The target is a cytotoxic translational repressor of a toxin-antitoxin stability system from the DPANN group, possibly a single domain of it: MRIFFTKTSEKQISKLNLRFQDKILKTLEKFEIGEKVDLKKLKGKSDEYRIRVGGYRVILSIKDKDFLVTDVGKRENIYLIFL

The starting binder is an antibody Fv, with residues numbered sequentially along each chain: VH: QVQLVQSGAEVKKPGSSVKVSCKASGYTFSSFAIHWVRQAPGQGLEWMGVIYIYILLDDYNQRFKGRVTITADESTSTAYMELSSLRSEDTAVYYCARAESGVNAFAYWGQGTLVTVSS VL: DIVMTQTPLSLSVTPGQPASISCRSSRSVYKMFGDDRLHWYLQKPGQSPQLLIYKATNRNIGVPDRFSGSGSGTDFTLKISRVEAEDVGVYYCSQSYRYPYTFGQGTKLEIK

Structure prediction before any mutation:
Amino acid sequence: MRIFFTKTSEKQISKLNLRFQDKILKTLEKFEIGEKVDLKKLKGKSDEYRIRVGGYRVILSIKDKDFLVTDVGKRENIYLIFL
Amino acid sequence: QVQLVQSGAEVKKPGSSVKVSCKASGYTFSSFAIHWVRQAPGQGLEWMGVIYIYILLDDYNQRFKGRVTITADESTSTAYMELSSLRSEDTAVYYCARAESGVNAFAYWGQGTLVTVSS
Amino acid sequence: DIVMTQTPLSLSVTPGQPASISCRSSRSVYKMFGDDRLHWYLQKPGQSPQLLIYKATNRNIGVPDRFSGSGSGTDFTLKISRVEAEDVGVYYCSQSYRYPYTFGQGTKLEIK
């Protein structure tokens, strides 16, 4: 599996405290290699997923077996496609 | 202790199929991907594909052109690799392998299964 | 596909002497936010491969400290400071940067 980042998600990650930045990136590395993470498919008809990393959420979309990280933020700051 | 135990050697005719099993123990089976790698006699290692078990996603080396199918049965903690339309050049030792936690490198290997394809 | 090229393909070494194996990738195997996705395996005669070095420089558990890895990007080296009889086998570098994962051709190490 390959994981890509939008410019938005790169900025969001780069603004985090380095400890949380590292925790999120290590969790994404586990996901990339197929190791189990706290993954949930978001409700609706989108090909969107959420990975939980402590108090943070990582939003991904799937395309052709690749994953695009679109948003990273605290639970209360992830509004849209909520469910 | 993590262990991957494979099914026994097989002798097959060209055009047939083979299904090799890989039984995992010593860890939570669904929490890790299983990869398949083969080695023709006297040759190097060739990656065949992977199954991500907990999300039921598979991916393959295009060199096999859809002849390979990798599956998993969580109830028996067993992964399978099936290679169809066998050719003599498919004669090889077939390995299953698992990565180390958080590392994209194969720390655990099965003992290997020799598949011989001969007419 | 990323081509992994090892040199030399064969080594004959006097016990106690050093050995060095080179691995070159046809493109960078450095992952953004991460490490080089380059690994070294040893396959002893009649055995399955075993992981020696992961992410270019990290020894796997139980691997003696006479083994070391170095390099970055496209050029990597495995060194054995003092070769022992148990080190006989075929050494493979491998990339896990993208599918398909690929291996070098192997370097056969023998004792003189």
């Amino acid at each position: 599996m390959r994981i890509f980042f939008t410019k938005t998600s790169e900025k969001q990650i780069s603004k985090l405290n380095l400890r949380f930045q590292d925790k999120i990136l290590k969790t994404l590395e586990k996901f990339e290699i197929g190791e189990k993470v706290d993954l949930k498919k978001l409700k609706g008809k989108s090909d969107e997923y959420r990975i939980r990393v402590g108090g943070y959420r990582v939003i991904l979309s799937i395309k052709d077996k690749d994953f695009l990280v679109t948003d990273v933020g605290k639970r209360e700051n992830i509004y849209l496609i909520f469910l | 202790q993590v262990q991957l135990v494979q099914s026994g050697a097989e002798v097959k005719k060209p055009g047939s199929s083979v299904k090799v099993s890989c039984k995992a123990s010593g860890y939570t089976f669904s929490s890790f991907a299983i990869h398949w790698v083969r080695q023709a006699p006297g040759q190097g290692l060739e990656w065949m594909g992977v199954i991500y078990i907990y999300i039921l996603l598979d991916d393959y080396n295009q060199r096999f052109k859809g002849r390979v199918t990798i599956t998993a049965d969580e109830s028996t903690s067993t992964a399978y690799m099936e290679l169809s339309s066998l050719r003599s050049e498919d004669t090889a030792v077939y390995y299953c392998a698992r990565a180390e936690s958080g590392v994209n490198a194969f720390a655990y290997w099965g003992q290997g299964t020799l598949v011989t394809v001969s007419s | 596909d990323i081509v992994m090229t090892q040199t030399p393909l064969s080594l004959s070494v006097t016990p106690g002497q050093p050995a060095s194996i080179s691995c070159r990738s046809s493109r960078s195997v450095y992952k953004m936010f991460g490490d080089d996705r380059l690994h070294w395996y040893l396959q002893k005669p009649g055995q399955s491969p075993q992981l020696l070095i992961y992410k270019a420089t990290n020894r796997n558990i139980g691997v003696p400290d006479r083994f070391s890895g170095s390099g970055s990007g496209t050029d990597f080296t495995l060194k054995i400071s003092r070769v022992e009889a148990e080190d006989v086998g075929v050494y493979y570098c491998s990339q896990s940067y993208r599918y398909p994962y690929t291996f070098g051709q192997g370097t056969k190490l023998e004792i003189k």

The site centers on the target's Leu25 to Ile33 helix and the following loop, Gly34 to Val37. It also takes in the N-terminal residues, Leu39, Lys65 and Phe67. Initially, the heavy chain covers the loop, Met1 and Lys65, while the light chain faces the helix and its acidic Glu29 and Glu32. All structures and binding outcomes described here are computed, and none comes from an experiment.

Round 1 introduces heavy-chain Y54F in CDR-H2, where Tyr54 rests against target Glu35, Lys36 and Leu39. Per the model, the mutation probably boosts affinity, and it enters the working design. Phe54 keeps those contacts and adds target Phe31 and Gly34, while heavy-chain Tyr52 gains a hydrogen bond to the target's Glu32 backbone. Without the hydroxyl, the ring may settle more easily against the hydrophobic Phe31 and Leu39.

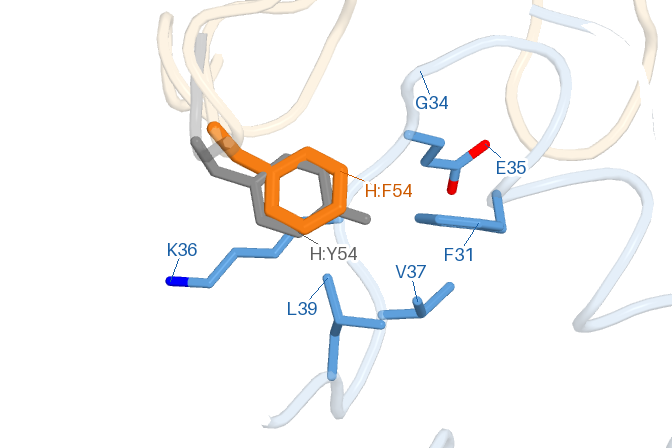
Heavy-chain Y54F, with the old side chain in gray, the new one in orange and target residues, including Phe31, Glu35, Lys36 and Leu39, in blue. Each close-up shows one of several predicted models, with close polar atoms joined by dashes; a bond that most other predictions lack is treated as absent in the text.

Round 2 combines heavy-chain A33H and D58Y with light-chain M32R. Ala33 lies against target Gly34, Asp58 forms a salt bridge and a backbone hydrogen bond with target Lys65, and Met32 grazes target Glu10. The variant is expected to fall far short of the working design in binding and is discarded. No reliable binding geometry emerges, so the cause is uncertain, though crowding at Gly34 and loss of the salt bridge are both plausible.

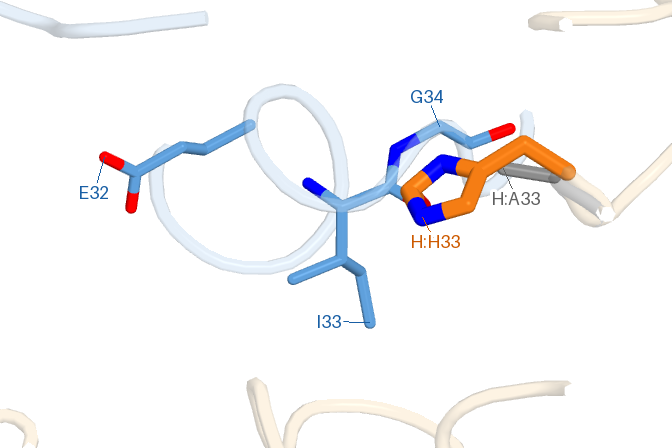
Heavy-chain A33H beside target Glu32, Ile33 and Gly34.

Round 3 makes heavy-chain S31Y and D59E and light-chain K31R. Ser31 shares a main-chain hydrogen bond with target Lys36, Asp59 touches target Lys65, and Lys31 pairs with target Glu32. Engagement will likely be preserved, and the working design stays as it is. All these interactions survive, and Tyr31 adds packing on Lys36. Arg31 bonds to the target's Ile3 backbone but approaches the like-charged Arg2, which may offset any gain.

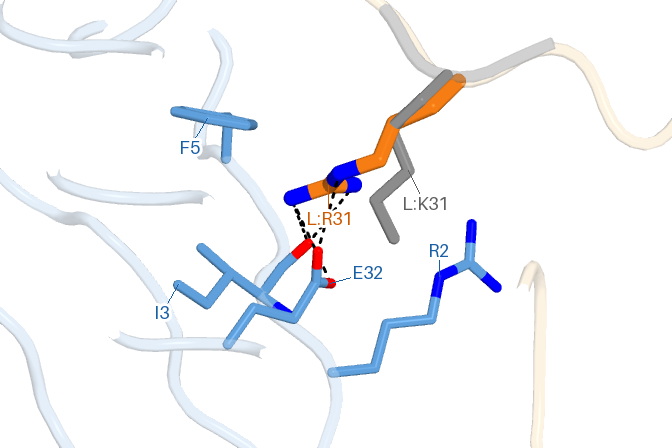
Light-chain K31R with target Arg2, Ile3, Phe5 and Glu32.

Round 4 tests light-chain Y97L in CDR-L3, where Tyr97 only brushes target Arg2. The change seems binding-neutral in the model and is not retained. Leu97 makes no stable contact, suggesting a peripheral position. The heavy-chain Tyr52 bond to target Glu32 and the Phe54 contact with target Gly34 lapse without evident cost.

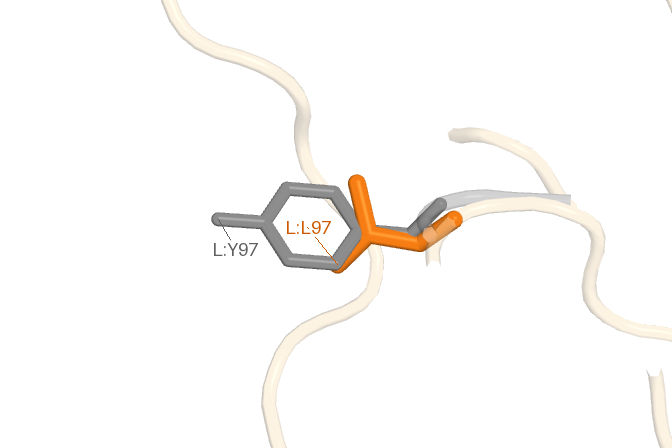
Light-chain Y97L, with no target residue near enough to be drawn.

Round 5 makes light-chain Y99F. Tyr99 packs against target Met1 and hydrogen-bonds to its backbone. The predicted association seems to hold, and the working design is unchanged. Phe99 cannot form that bond and only skims Met1, so the interaction appears dispensable, perhaps because water readily replaces it at the chain terminus.

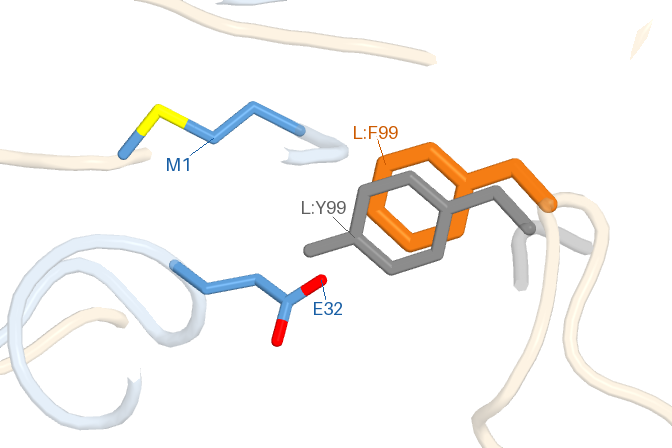
Light-chain Y99F with target Met1 and Glu32.

Round 6 brings together heavy-chain F32L and L57S and light-chain Y97S. Phe32 lies on target Glu35, Leu57 lies on target Lys65, and Tyr97 is at the fringe of target Arg2. Per the model, the set probably lowers affinity, and it is dropped. Leu32 still meets Glu35, but Ser57 hardly reaches Lys65 and Ser97 has no lasting contact. Heavy-chain Phe54 shifts from target Gly34 and Glu35 toward Val37. Reduced hydrophobic coverage is a possible cause, although no single mutation can be blamed.

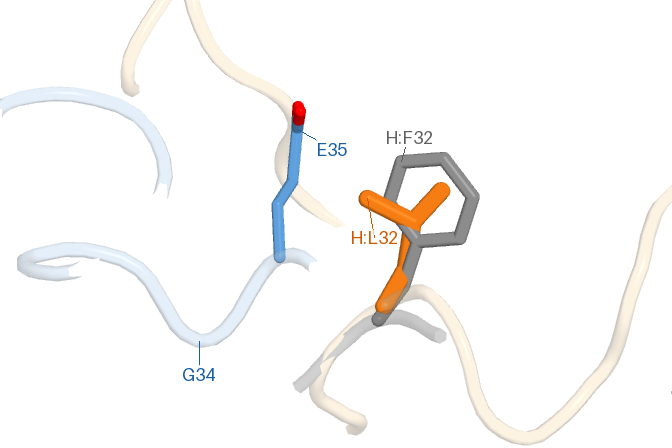
Heavy-chain F32L next to target Gly34 and Glu35.

Round 7 applies heavy-chain L57Q and S101D with light-chain R37W. Leu57 contacts target Lys65, Ser101 hydrogen-bonds to target Glu35, and Arg37 touches target Glu29 and forms a salt bridge with Glu32. This variant is expected to bind much more weakly than the working design and is set aside. Gln57 leaves Lys65, and Trp37 covers both helix glutamates without balancing their charge. Asp101 pairs with target Lys30 but sits near Glu35. Together, the changes probably suit this acidic surface poorly.

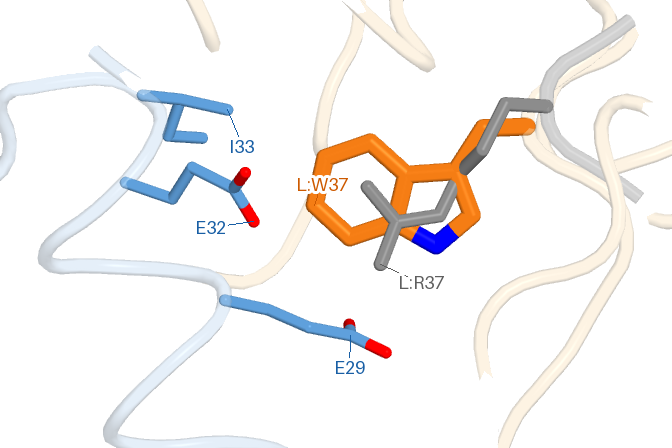
Light-chain R37W with target Glu29, Glu32 and Ile33.

Round 8 combines heavy-chain F32L and I55R with light-chain F33M. The original residues pack against target Glu35, Met1 and Leu25, respectively. Engagement will likely be severely impaired, and the mutations are not kept. Arg55 finds no stable partner, Leu32 adds target Ile33, and light-chain Met33 extends toward target Ile13, Ser14 and Gln21. The main-chain bonding of CDR-H1 slips from target Lys36 to Glu35 and Ile33, and heavy-chain Phe54 loses target Phe31. The binder appears to have shifted into a poorer fit.

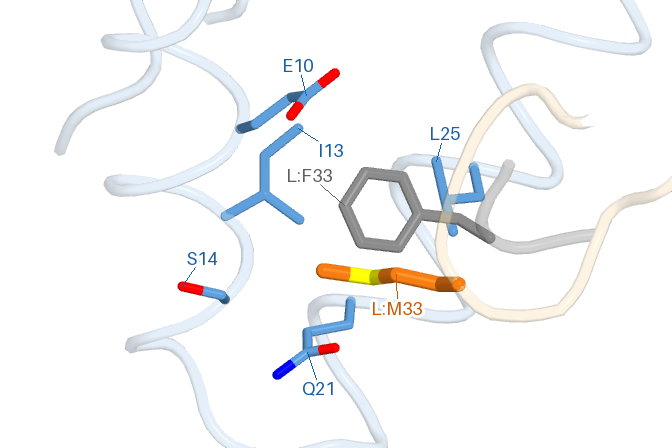
Light-chain F33M among target Glu10, Ile13, Ser14, Gln21 and Leu25.

Round 9 introduces heavy-chain Y52I and A99V and light-chain Y30F. Tyr52 hydrogen-bonds to the backbones of target Met1 and Glu32 and packs on Met1, Ile33 and Gly34, whereas Ala99 and Tyr30 have no persistent contact. The combination seems to help predicted binding, and all three mutations join the working design. Ile52 retains packing on Met1 and Gly34, Val99 reaches Ile33, and Phe30 remains off the interface. Heavy-chain Asn104 gains a hydrogen bond to target Glu29, while Gly102 loses its bond to target Glu35. Aliphatic packing around this part of the target may outweigh the lost bonds, but the individual contributions are unresolved.

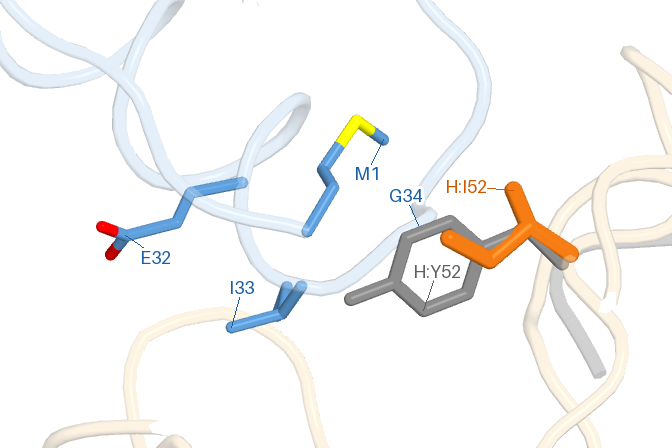
Heavy-chain Y52I with target Met1, Glu32, Ile33 and Gly34.

Round 10 makes heavy-chain S31Y and F54E and light-chain R98E. Ser31 bonds to the target's Lys36 backbone, Phe54 spans target Phe31, Leu39 and the loop between them, and Arg98 rests against the like-charged target Arg2. The modelled association seems to deteriorate, so the working design stands. Tyr31 keeps the backbone bond, and Glu98 fails to pair with Arg2. Glu54 forms a salt bridge with Lys36 but abandons the ring's other contacts, probably a poor exchange for hydrophobic packing.

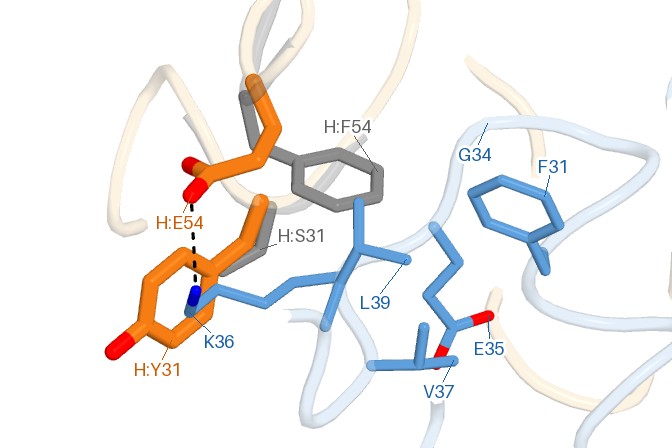
Heavy-chain F54E and S31Y with target Phe31, Leu39 and the Gly34 to Val37 loop.

Round 11 repeats light-chain Y97L in the updated design, where Tyr97 still just grazes target Arg2. Per the model, it probably does not alter affinity, and it is not adopted. Leu97 is equally marginal. Heavy-chain Gly102 regains target Glu35 as Asn104 releases target Glu29, an exchange with no apparent net effect.

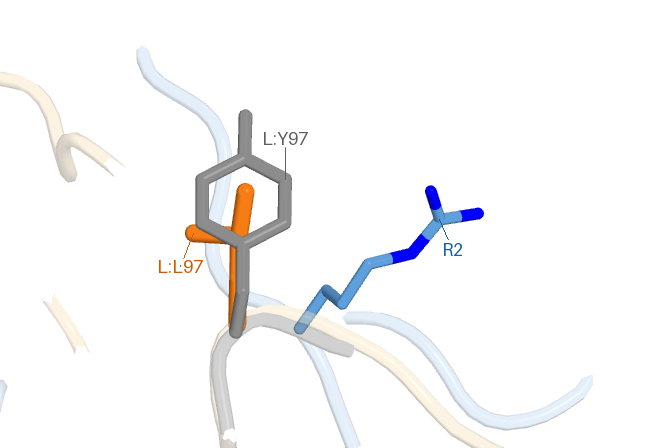
Light-chain Y97L near target Arg2.

Round 12 combines heavy-chain V103I and N104P in CDR-H3 with light-chain K31S. Val103 has no steady partner, Asn104 bonds to target Glu29 and touches Ile33, and Lys31 pairs with target Glu32 while lying close to Arg2. The variant is expected to surpass the working design in binding and replaces it. Ile103 and Pro104 touch the target only lightly, and Ser31 makes no stable contact. Elsewhere, heavy-chain Ala33 gains a main-chain hydrogen bond with target Gly34, Gly102 bonds to target Glu35, and light-chain Met32 packs on target Ile3. Proline may stiffen the loop and serine may relieve repulsion from Arg2, though neither effect is isolated.

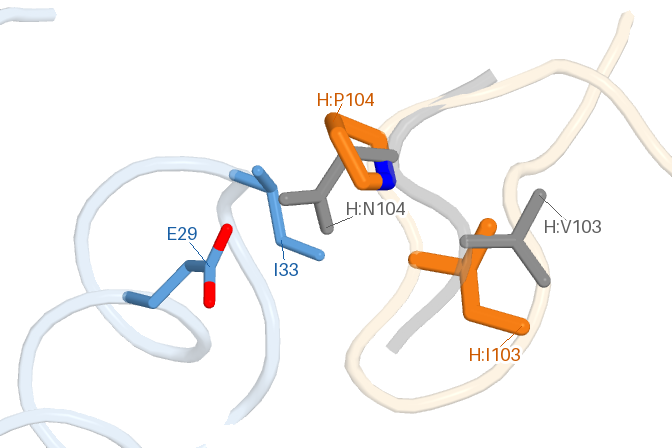
Heavy-chain N104P and V103I with target Glu29 and Ile33.

Round 13 makes heavy-chain F32L, F54Y and I55V. Phe32 contacts target Glu35, Phe54 contacts target Phe31, Glu35, Lys36 and Leu39, and Ile55 skims target Met1, Phe31, Leu39 and Phe67. Engagement will likely be impaired, and the set is rejected. Leu32 stays on Glu35, and Val55 brushes only Leu39. Tyr54 bonds to the Glu35 backbone but loses Phe31, consistent with the preference for phenylalanine in round 1. The heavy-chain Ala33 bond to target Gly34 also disappears.

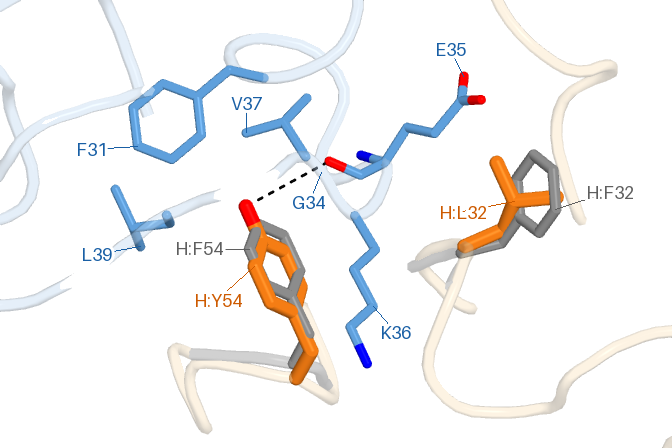
Heavy-chain F54Y and F32L with target Phe31, Gly34, Glu35, Lys36 and Leu39.

Round 14 joins heavy-chain A33I and D59N with light-chain F33L. Ala33 bonds to the target's Gly34 backbone, Asp59 touches target Lys65, and Phe33 lies across target Leu25, Leu28, Glu29 and Glu32. These changes seem to hurt predicted binding badly and are discarded. Ile33 presses on Gly34 and Glu35 without the backbone bond, and Asn59 scarcely meets Lys65. Leu33 reaches target Phe5 but gives up Leu25 and Glu32. As in round 2, bulk at heavy-chain position 33 may obstruct close approach, and thinner coverage of the helix could add to the loss.

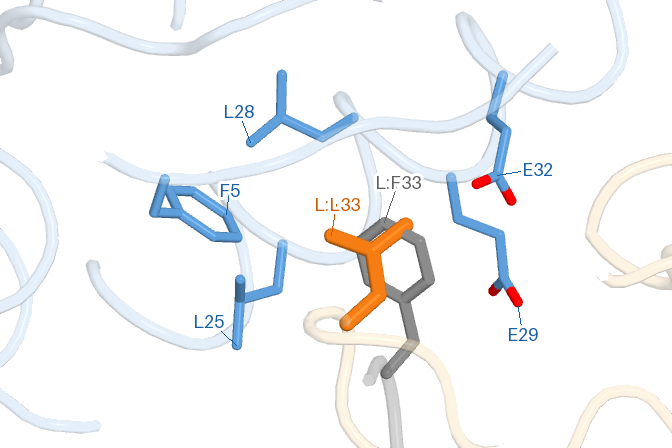
Light-chain F33L with target Phe5, Leu25, Leu28, Glu29 and Glu32.

Round 15 tests heavy-chain L57D alone, replacing the leucine that lies on target Lys65. The predicted association seems to weaken, and Leu57 is retained. Asp57 does form a salt bridge with Lys65, but heavy-chain Asp59 loses that lysine and Ala33 loses its bond to target Gly34. With aspartates already at positions 58 and 59, nonpolar contact with the lysine is probably worth more than another negative charge.

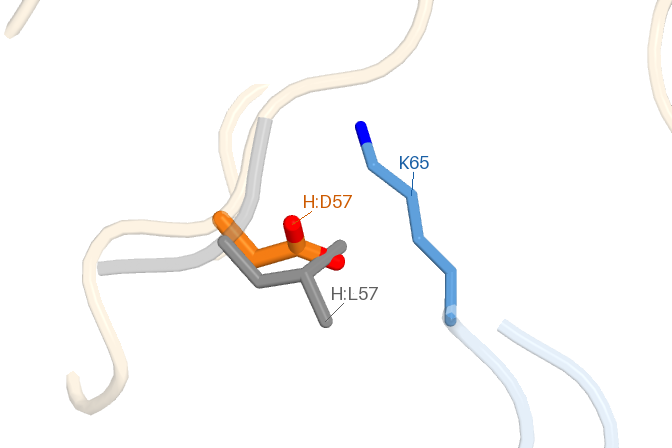
Heavy-chain L57D beside target Lys65.

Round 16 makes heavy-chain S101F and P104A and light-chain Y99R. Ser101 hydrogen-bonds to target Glu35, Pro104 lightly touches target Glu29 and Ile33, and Tyr99 grazes target Met1. Per the model, the mutations probably lower affinity, and they are not carried forward. Phe101 packs on target Glu29 and Lys30, Ala104 only brushes Ile33, and Arg99 bonds to target Lys65 and Asp66. However, neither residue 101 nor heavy-chain Gly102 now bonds to Glu35, which may cost more than the new contacts provide.

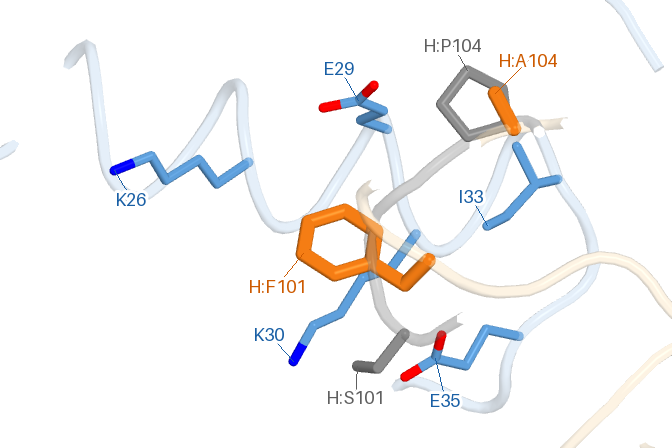
Heavy-chain S101F and P104A with target Lys26, Glu29, Lys30, Ile33 and Glu35.

The best design is the one from round 12, carrying heavy-chain Y52I, Y54F, A99V, V103I and N104P and light-chain Y30F and K31S. It is predicted to bind far better than the starting antibody, with a confidently modelled interface: VH: QVQLVQSGAEVKKPGSSVKVSCKASGYTFSSFAIHWVRQAPGQGLEWMGVIIIFILLDDYNQRFKGRVTITADESTSTAYMELSSLRSEDTAVYYCARVESGIPAFAYWGQGTLVTVSS VL: DIVMTQTPLSLSVTPGQPASISCRSSRSVFSMFGDDRLHWYLQKPGQSPQLLIYKATNRNIGVPDRFSGSGSGTDFTLKISRVEAEDVGVYYCSQSYRYPYTFGQGTKLEIK

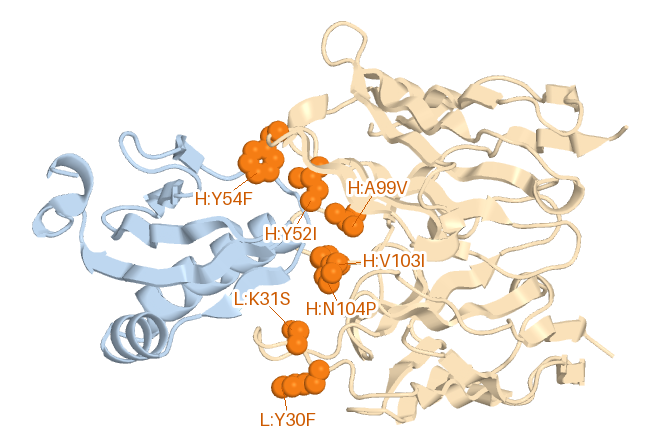
The final complex, with the target in pale blue, the binder in pale orange and side chains that differ from the start as orange spheres.

The predictions favor a binder that fits closely against the target's Gly34 to Lys36 loop and packs hydrophobic side chains around it. The clearest preferences, each supported by a single mutation, are heavy-chain Phe54 over tyrosine against target Phe31 and Leu39, and heavy-chain Leu57 over aspartate against target Lys65.

Other preferences are inferred from combined mutations. On the heavy chain, they include a small residue at 33 facing target Gly34, Phe32 and Ser101 at target Glu35, aliphatic residues at 52 and 99, and Ile103 with Pro104. Backbone hydrogen bonds from positions 31, 33, 58 and 102 complete the fit. On the light chain, aromatic Phe33 covers the target helix, while positively charged Arg37 and Lys55 meet its glutamates. Light-chain position 97 tolerates leucine, and position 99 tolerates phenylalanine.

The predictions argue against bulk at heavy-chain position 33, loss of the hydrogen bonds to target Glu35 or of light-chain Arg37, and trading hydrophobic packing at heavy-chain positions 54 and 57 for salt bridges.